Scientist: The target is a RICIN domain-containing protein from Amycolatopsis, and the binder is a 63-residue minibinder. How does the starting design sit?

Target: MTKRKLLAGAVGALALASTMFTAAPASAAPATAPKPVQPVGYYAFGSYYFNGTKCIDEDSDDSRGDGRKVWTYNCNGSYNQQWAIAPDGSIHSTNDGRCLSPSATGLGDPTPRLEGWGCNGRAEQQWVFYDDGTIRNRLLGTCIQFGLDQVNKKGVYTFVGQCNNLAPLQGWDAHYLHS

Starting design: MKRIKVTYELPPLDPEFSPEASEARLKVISAAKKAIPGFEAESIESSEKDGKDFITITYKPED

Predicted structure:
């Protein structure tokens, strides 16, 4: 029996293979969604973008009470760069015991600043850690991030913004210190 | 006296924190902050009841 049947089978197989490879959009979700992890204890949070040379820092020079400045600053091992993660997902400064929060007056803003506030036990001060290195706000669903326009400064503006997969700016190494 | 407290139910937020669900919450909070002419939001606190999230805004008169 003749070459005609062989040609039809071979052509169909090659065409299917080539069309499948071009349909994957760059916007597709990761093949595996990030999974929550549950760190508890004392941590420093080093930025992946800065190769761990900048850390989440509560500004010790800010004399304000609630709304105390939090930023991403050169890692120096000081207490204002050490954070206690409680089982409820709250993150407490070892400097003054304040909880990491988006600015309380900025909660509806697209990019409210990250600040230290008196702990209130509520969802806006509770964070979910993911194995992709993101730290996500339980109330808002936003991610801790820093601004690119200040990358050459010792301290860079730090806020919460919409989580996205393009964000090396949202990746944090939760470096365990002790229990 | 001069403070007003209003509680608002937030749209749901899925366990995966989808961008659409997060944005819907931000829009509701943003609108709520501006809901009372002549007043400004002084504080915003969340609460949870029956698996739903709420915010309570304390407003004070604008200066």
């Amino acid at each position: 029996m003749t070459k005609r049947k062989l040609l039809a089978g071979a052509v169909g197989a090659l065409a299917l293979a080539s069309t499948m490879f071009t349909a994957a959009p760059a916007s597709a979700a990761p093949a595996t969604a990030p999974k929550p992890v549950q760190p508890v204890g004392y941590y420093a949070f080093g930025s992946y973008y800065f190769n761990g040379t900048k850390c989440i820092d509560e500004d010790s020079d800010d004399s304000r009470g609630d709304g105390r400045k939090v930023w991403t600053y050169n890692c120096n091992g000081s207490y204002n760069q050490q954070w206690a993660i409680a089982p409820d997902g709250s993150i407490h400064s070892t400097n003054d015991g304040r909880c990491l929060s988006p600015s309380a007056t900025g909660l509806g803003d697209p990019t409210p600043r990250l600040e230290g506030w008196g702990c209130n036990g509520r969802a806006e001060q509770q964070w979910v850690f993911y194995d992709d290195g993101t730290i996500r706000n339980r109330l808002l669903g936003t991610c801790i991030q820093f601004g690119l326009d200040q990358v050459n400064k010792k301290g860079v503006y730090t806020f919460v913004g919409q989580c996205n997969n393009l964000a090396p700016l949202q990746g944090w190494d939760a470096h365990y210190l002790h229990s | 006296m001069k403070r007003i407290k209003v509680t608002y139910e937030l749209p749901p937020l899925d366990p995966e924190f989808s961008p659409e669900a997060s944005e819907a919450r931000l829009k509701v909070i943003s609108a709520a902050k501006k809901a009372i002419p002549g007043f400004e939001a002084e504080s915003i606190e969340s609460s949870e009841k029956d698996g739903k999230d709420f915010i309570t805004i304390t407003y004070k008169p604008e200066d």

Colleague: It lies mostly against target loops. The binder's L10, L13 and F17 cover a patch around target R136 to G141. Its first helix runs past target L107 and G108, with K33 pairing with target D109. On its strands, E45 forms a salt bridge with target R122, and E48 and D53 both do so with target R138. All structures here, and the effects of every swap, come from computer predictions rather than measurements.

Scientist: What happens with I44V and D53V?

Colleague: That design ranks lower. V44 still rests against target L107, but V53 gives up the salt bridge to target R138 and only grazes target L139. The binder's L13 also leaves target G141. The lost charge pair is a plausible cause, though the swaps come together.

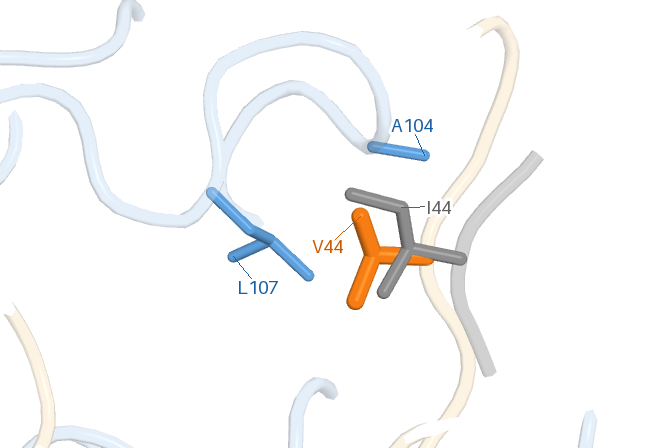
I44V beside target A104 and L107, with the old side chain gray, the new one orange and target residues blue. Here and below, any dashes link polar atoms that lie close in one sampled model; the text goes by what most predictions agree on, which may be fewer bonds.

Scientist: And E20K with S30W?

Colleague: The ranking hardly moves, so the starting design stays. Position 20 has no lasting contact with either charge. S30 only brushes target G108, while W30 lies against target D109, and the binder's R25 comes near the similarly charged target R138. The added bulk brings no evident benefit.

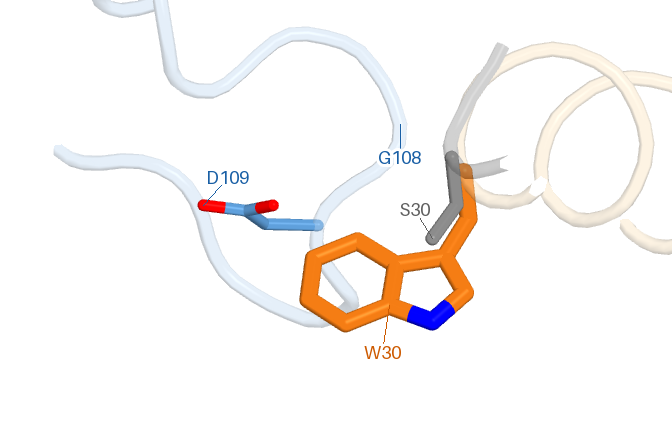
S30W with target G108 and D109.

Scientist: How about L13H and E45N?

Colleague: Together they rank lower. Leucine covers target G141, whereas the more polar histidine just skims target R138. N45 still touches target R122, but a neutral amide cannot keep the salt bridge. Either loss could matter.

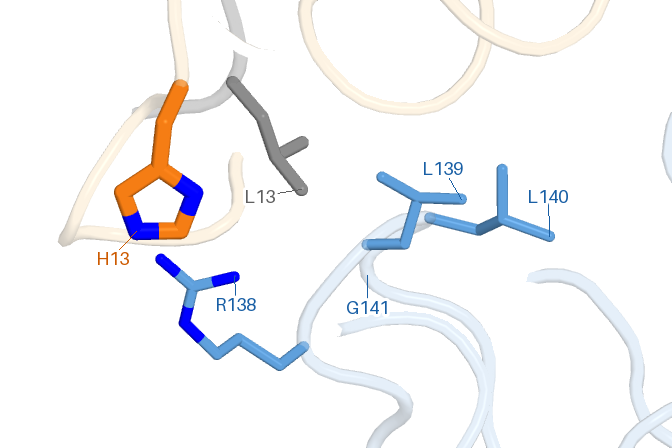
L13H with target R138, L139, L140 and G141.

Scientist: What do L10A and D53R do?

Colleague: They rank far lower. The prediction cannot place the binder reliably, so there are no new contacts to read. Originally, both L10 and D53 lean on target L139. Alanine offers less hydrophobic surface, and arginine reverses the charge that pairs with target R138.

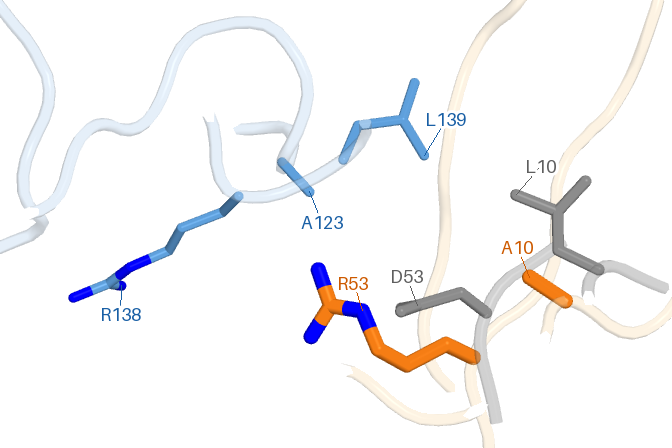
D53R, from the design also carrying L10A, with target A123, R138 and L139.

Scientist: Suppose D53R comes with S30A instead?

Colleague: This design also ranks far lower. A30 grazes target G108 just as serine does, while R53 loses the salt bridge and makes only glancing contact with target A123 and R138. With L10 intact here, suspicion falls on putting a positive charge beside the target's arginine.

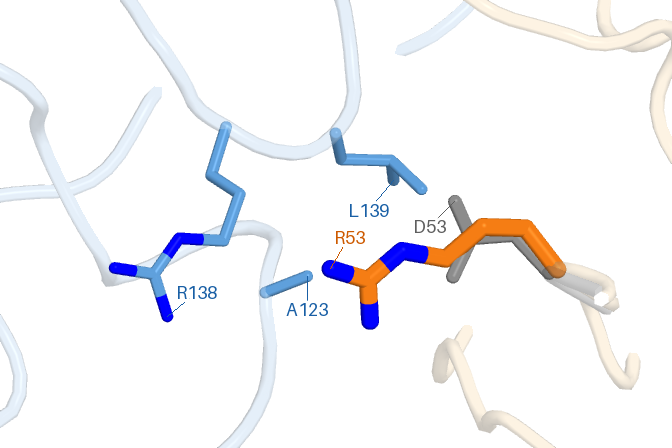
D53R with target A123, R138 and L139.

Scientist: What about E23Q and E42R?

Colleague: They rank about level with the starting design, which stays. Q23 drops a faint contact with target Q162, and position 42 only brushes target T105 with either charge. These peripheral charges seem to matter little.

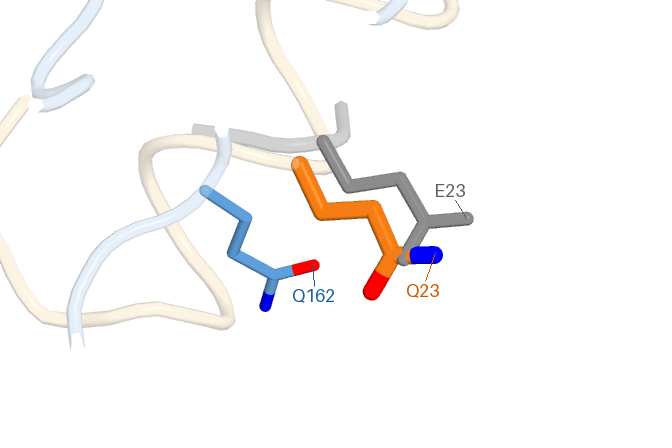
E23Q with target Q162.

Scientist: And E16P with S22A?

Colleague: This ranks higher and becomes the best design so far. A22 stays against target G141 but gives up serine's hydrogen bond to the backbone of target L140. P16 loses a faint touch on target R136, and the binder's P15 loses its backbone hydrogen bond to target Y130. Meanwhile, L13 gains target L140, and L26 shifts from that residue to target D109 and P110. Proline may stiffen the loop and alanine may favor the helix, but their effects can't be separated.

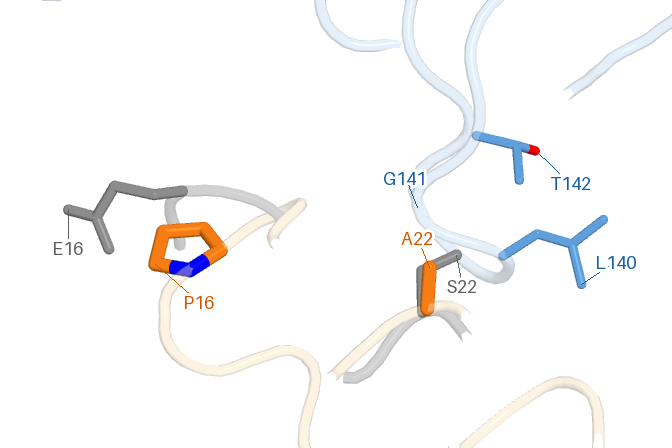
S22A, from the design also carrying E16P, with target L140, G141 and T142.

Scientist: From there, what do L26V and A41V give?

Colleague: A design that ranks higher, so both swaps are carried forward. V26 keeps target G108 but lets go of target D109 and P110, and position 41 stays out of contact. P16 now meets target Y130, in place of F17, and makes a backbone hydrogen bond to target R136. A shorter residue at 26 might let the binder settle differently, or valine might suit the strand at 41.

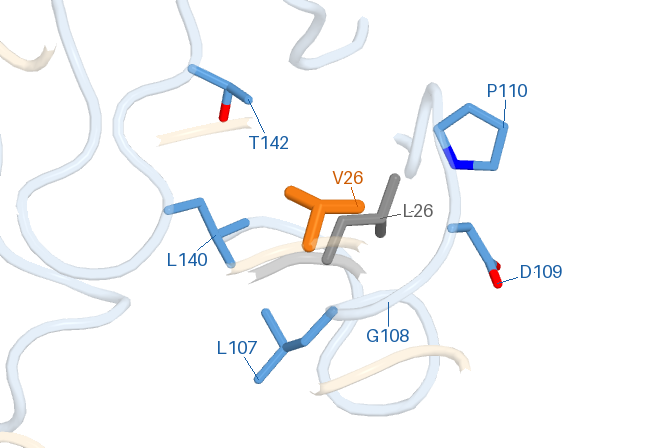
L26V with the target's L107 to P110 loop, L140 and T142.

Scientist: How do V26Y and E45D fare?

Colleague: They rank lower than the best design so far. Tyrosine reaches target D109 and P110 as well as G108, while the shorter D45 loses what has become a faint contact with target R122. The binder's S30 leaves target G108, and E48 loses its bridge to target R138. The large ring may displace its neighbors; touching more of the target is not necessarily a gain.

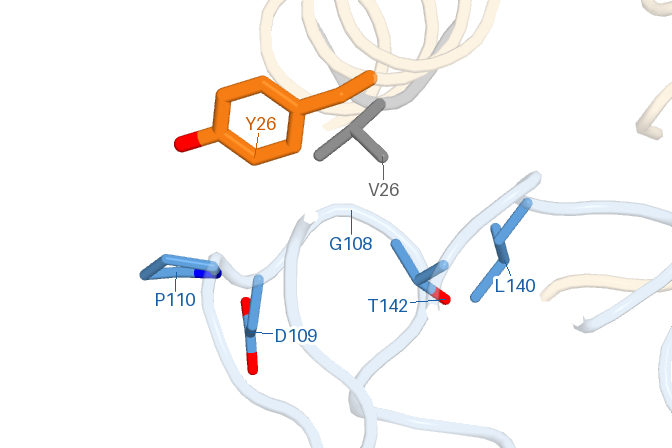
V26Y with target G108, D109, P110, L140 and T142.

Scientist: And E42D alone?

Colleague: The ranking is essentially unchanged, and the swap is not kept. Either acid only skims target T105. The bridge from E48 to target R138 disappears here too, so losing it does not always carry a cost.

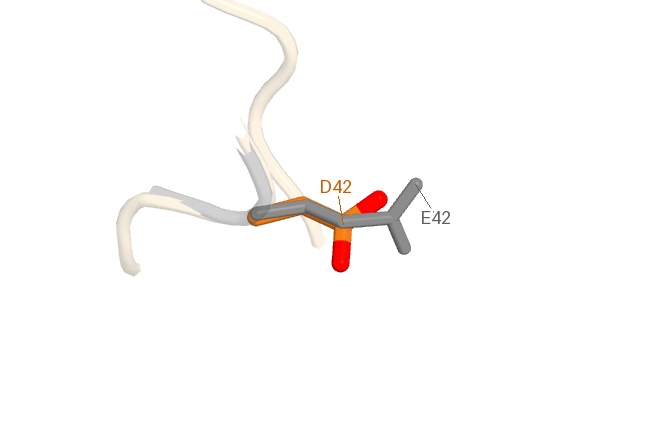
E42D, with no target residue close enough to be drawn.

Scientist: What about D53W?

Colleague: On its own, it ranks lower. Tryptophan lies against target A123, giving up the bridge to target R138 and the contact with target L139. L13 also leaves target G141, and S46 loses a backbone hydrogen bond to target R122. This isolates position 53 and, with the valine and arginine designs, suggests that a small acid suits it.

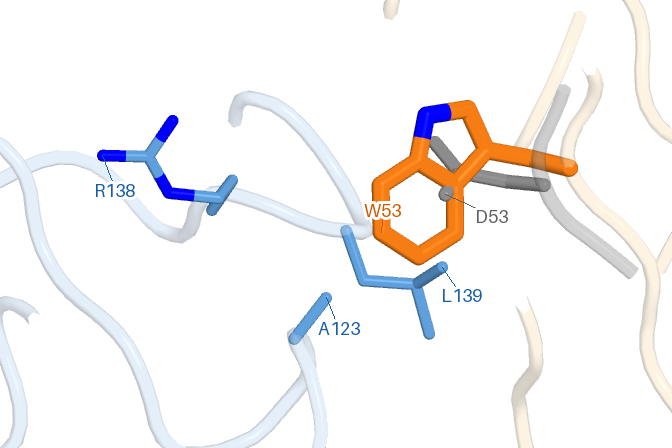
D53W with target A123, R138 and L139.

Scientist: Then A22G with E48A?

Colleague: The pair ranks far lower. G22 loses target G141 and only brushes target L140, while A48 has no charge to pair with target R138. Glycine also tends to loosen helices. Since the bridge from E48 can vanish without penalty, I wouldn't blame that alone.

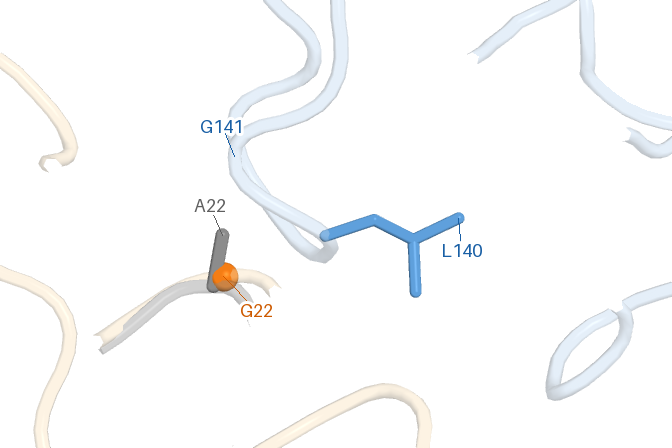
A22G with target L140 and G141.

Scientist: What comes of P16A and F17T?

Colleague: They rank about the same as the best design so far, which stays. A16 keeps the backbone hydrogen bond to target R136 but loses target Y130, to which P15 now hydrogen bonds. T17 gives up target V128 and R138, keeps target G141, and hydrogen bonds to target R136. Polar contacts may make up for the lost hydrophobic ones.

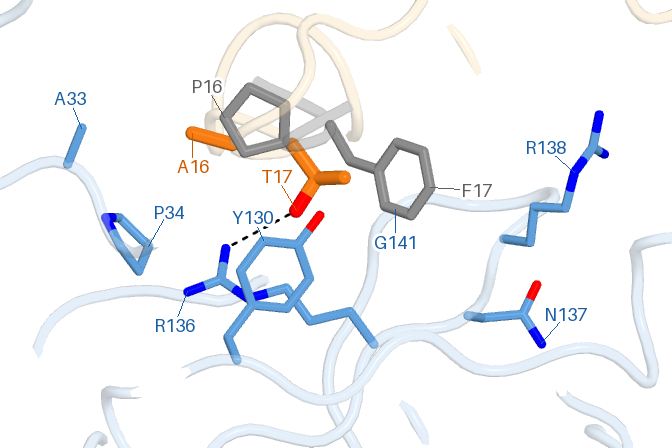
F17T, from the design also carrying P16A, with target residues including Y130, R136, R138 and G141.

Scientist: And P16Q with F17Y?

Colleague: That combination ranks lower. Y17 touches the same target residues as phenylalanine. Q16 keeps the backbone bond to target R136 but loses target Y130, P15 regains its bond there, and L13 leaves target L140. Those shifts also occur with P16A and F17T, so the contacts don't explain the drop.

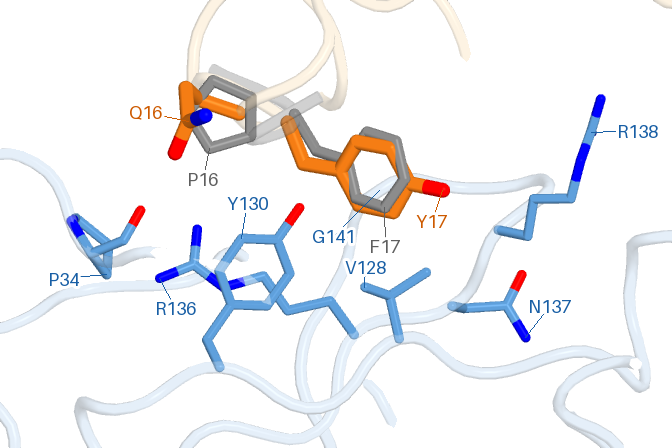
F17Y, from the design also carrying P16Q, with target residues including V128, R136, R138 and G141.

Scientist: What does F17M do?

Colleague: It ranks higher and is kept. Methionine touches target V128, R136, R138 and G141, just as phenylalanine does, and its flexible chain may fit them better than a rigid ring. R25 is no longer close to target R138, which could ease repulsion, though that also happens in designs that don't improve. S46 loses its backbone bond to target R122.

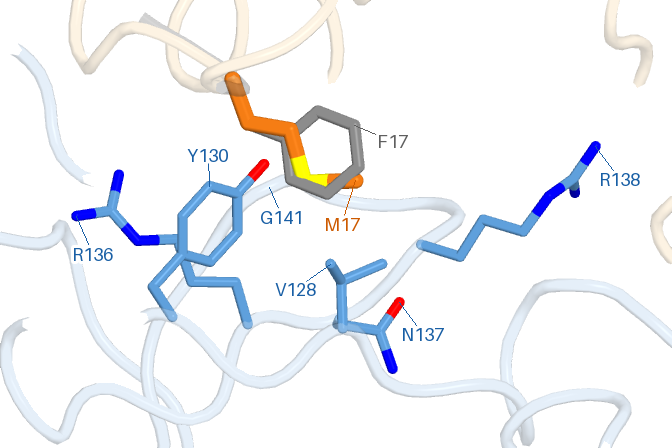
F17M with target residues including V128, R136, R138 and G141.

Scientist: How about V26A and E48R?

Colleague: The design ranks far lower. A26 no longer reaches target G108, and the binder's I29 comes off target L107. R48 replaces a salt bridge with a positive charge close to target R138. Both poorer helix contact and repulsion could contribute.

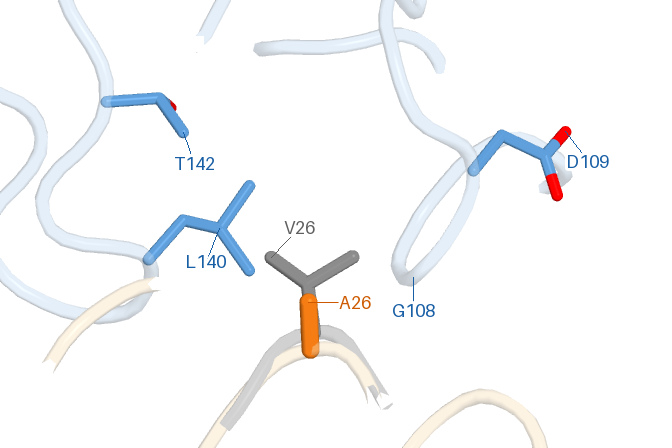
V26A with target G108, D109, L140 and T142.

Scientist: Which design is best overall?

Colleague: The one carrying E16P, F17M, S22A, L26V and A41V. It ranks far higher than the start, and its interface is predicted with confidence.

Final design: MKRIKVTYELPPLDPPMSPEAAEARVKVISAAKKAIPGFEVESIESSEKDGKDFITITYKPED

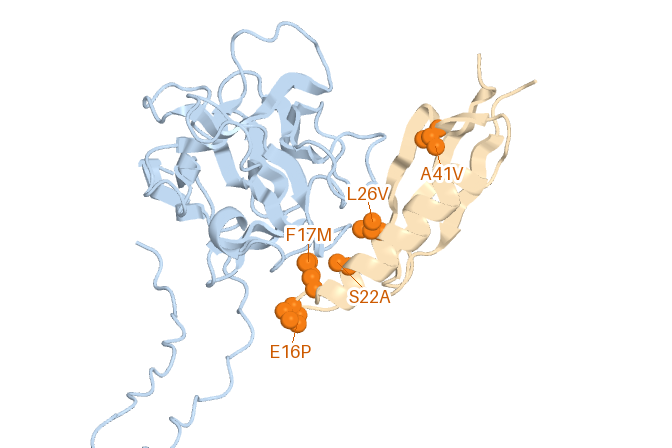
The final complex, with the target pale blue, the binder pale orange and side chains that differ from the start as orange spheres.

Scientist: So what does this target want from a binder?

Colleague: The predictions favor acids facing target R138, most clearly aspartate at 53, with glutamate at 48. They favor a largely nonpolar binder loop: L10 against target L139, L13 against target G141, proline at 16 by target Y130, and methionine at 17 across target V128, R136, R138 and G141. On the helix, they favor compact side chains, alanine at 22 against target G141 and valine at 26 against target G108, although both arrive with other swaps.

The best design also retains I29 and I44 against target L107, salt bridges from K33 to target D109 and from E45 to target R122, and hydrogen bonds from R25 to target L139 and from S46 to target A123 and E124. None of these is tested alone.

The predictions argue against new positive charge facing target R138 and against replacing the acid at 53. More tentatively, since the evidence comes from paired swaps, they disfavor glycine at 22, and either alanine or a bulky ring at 26.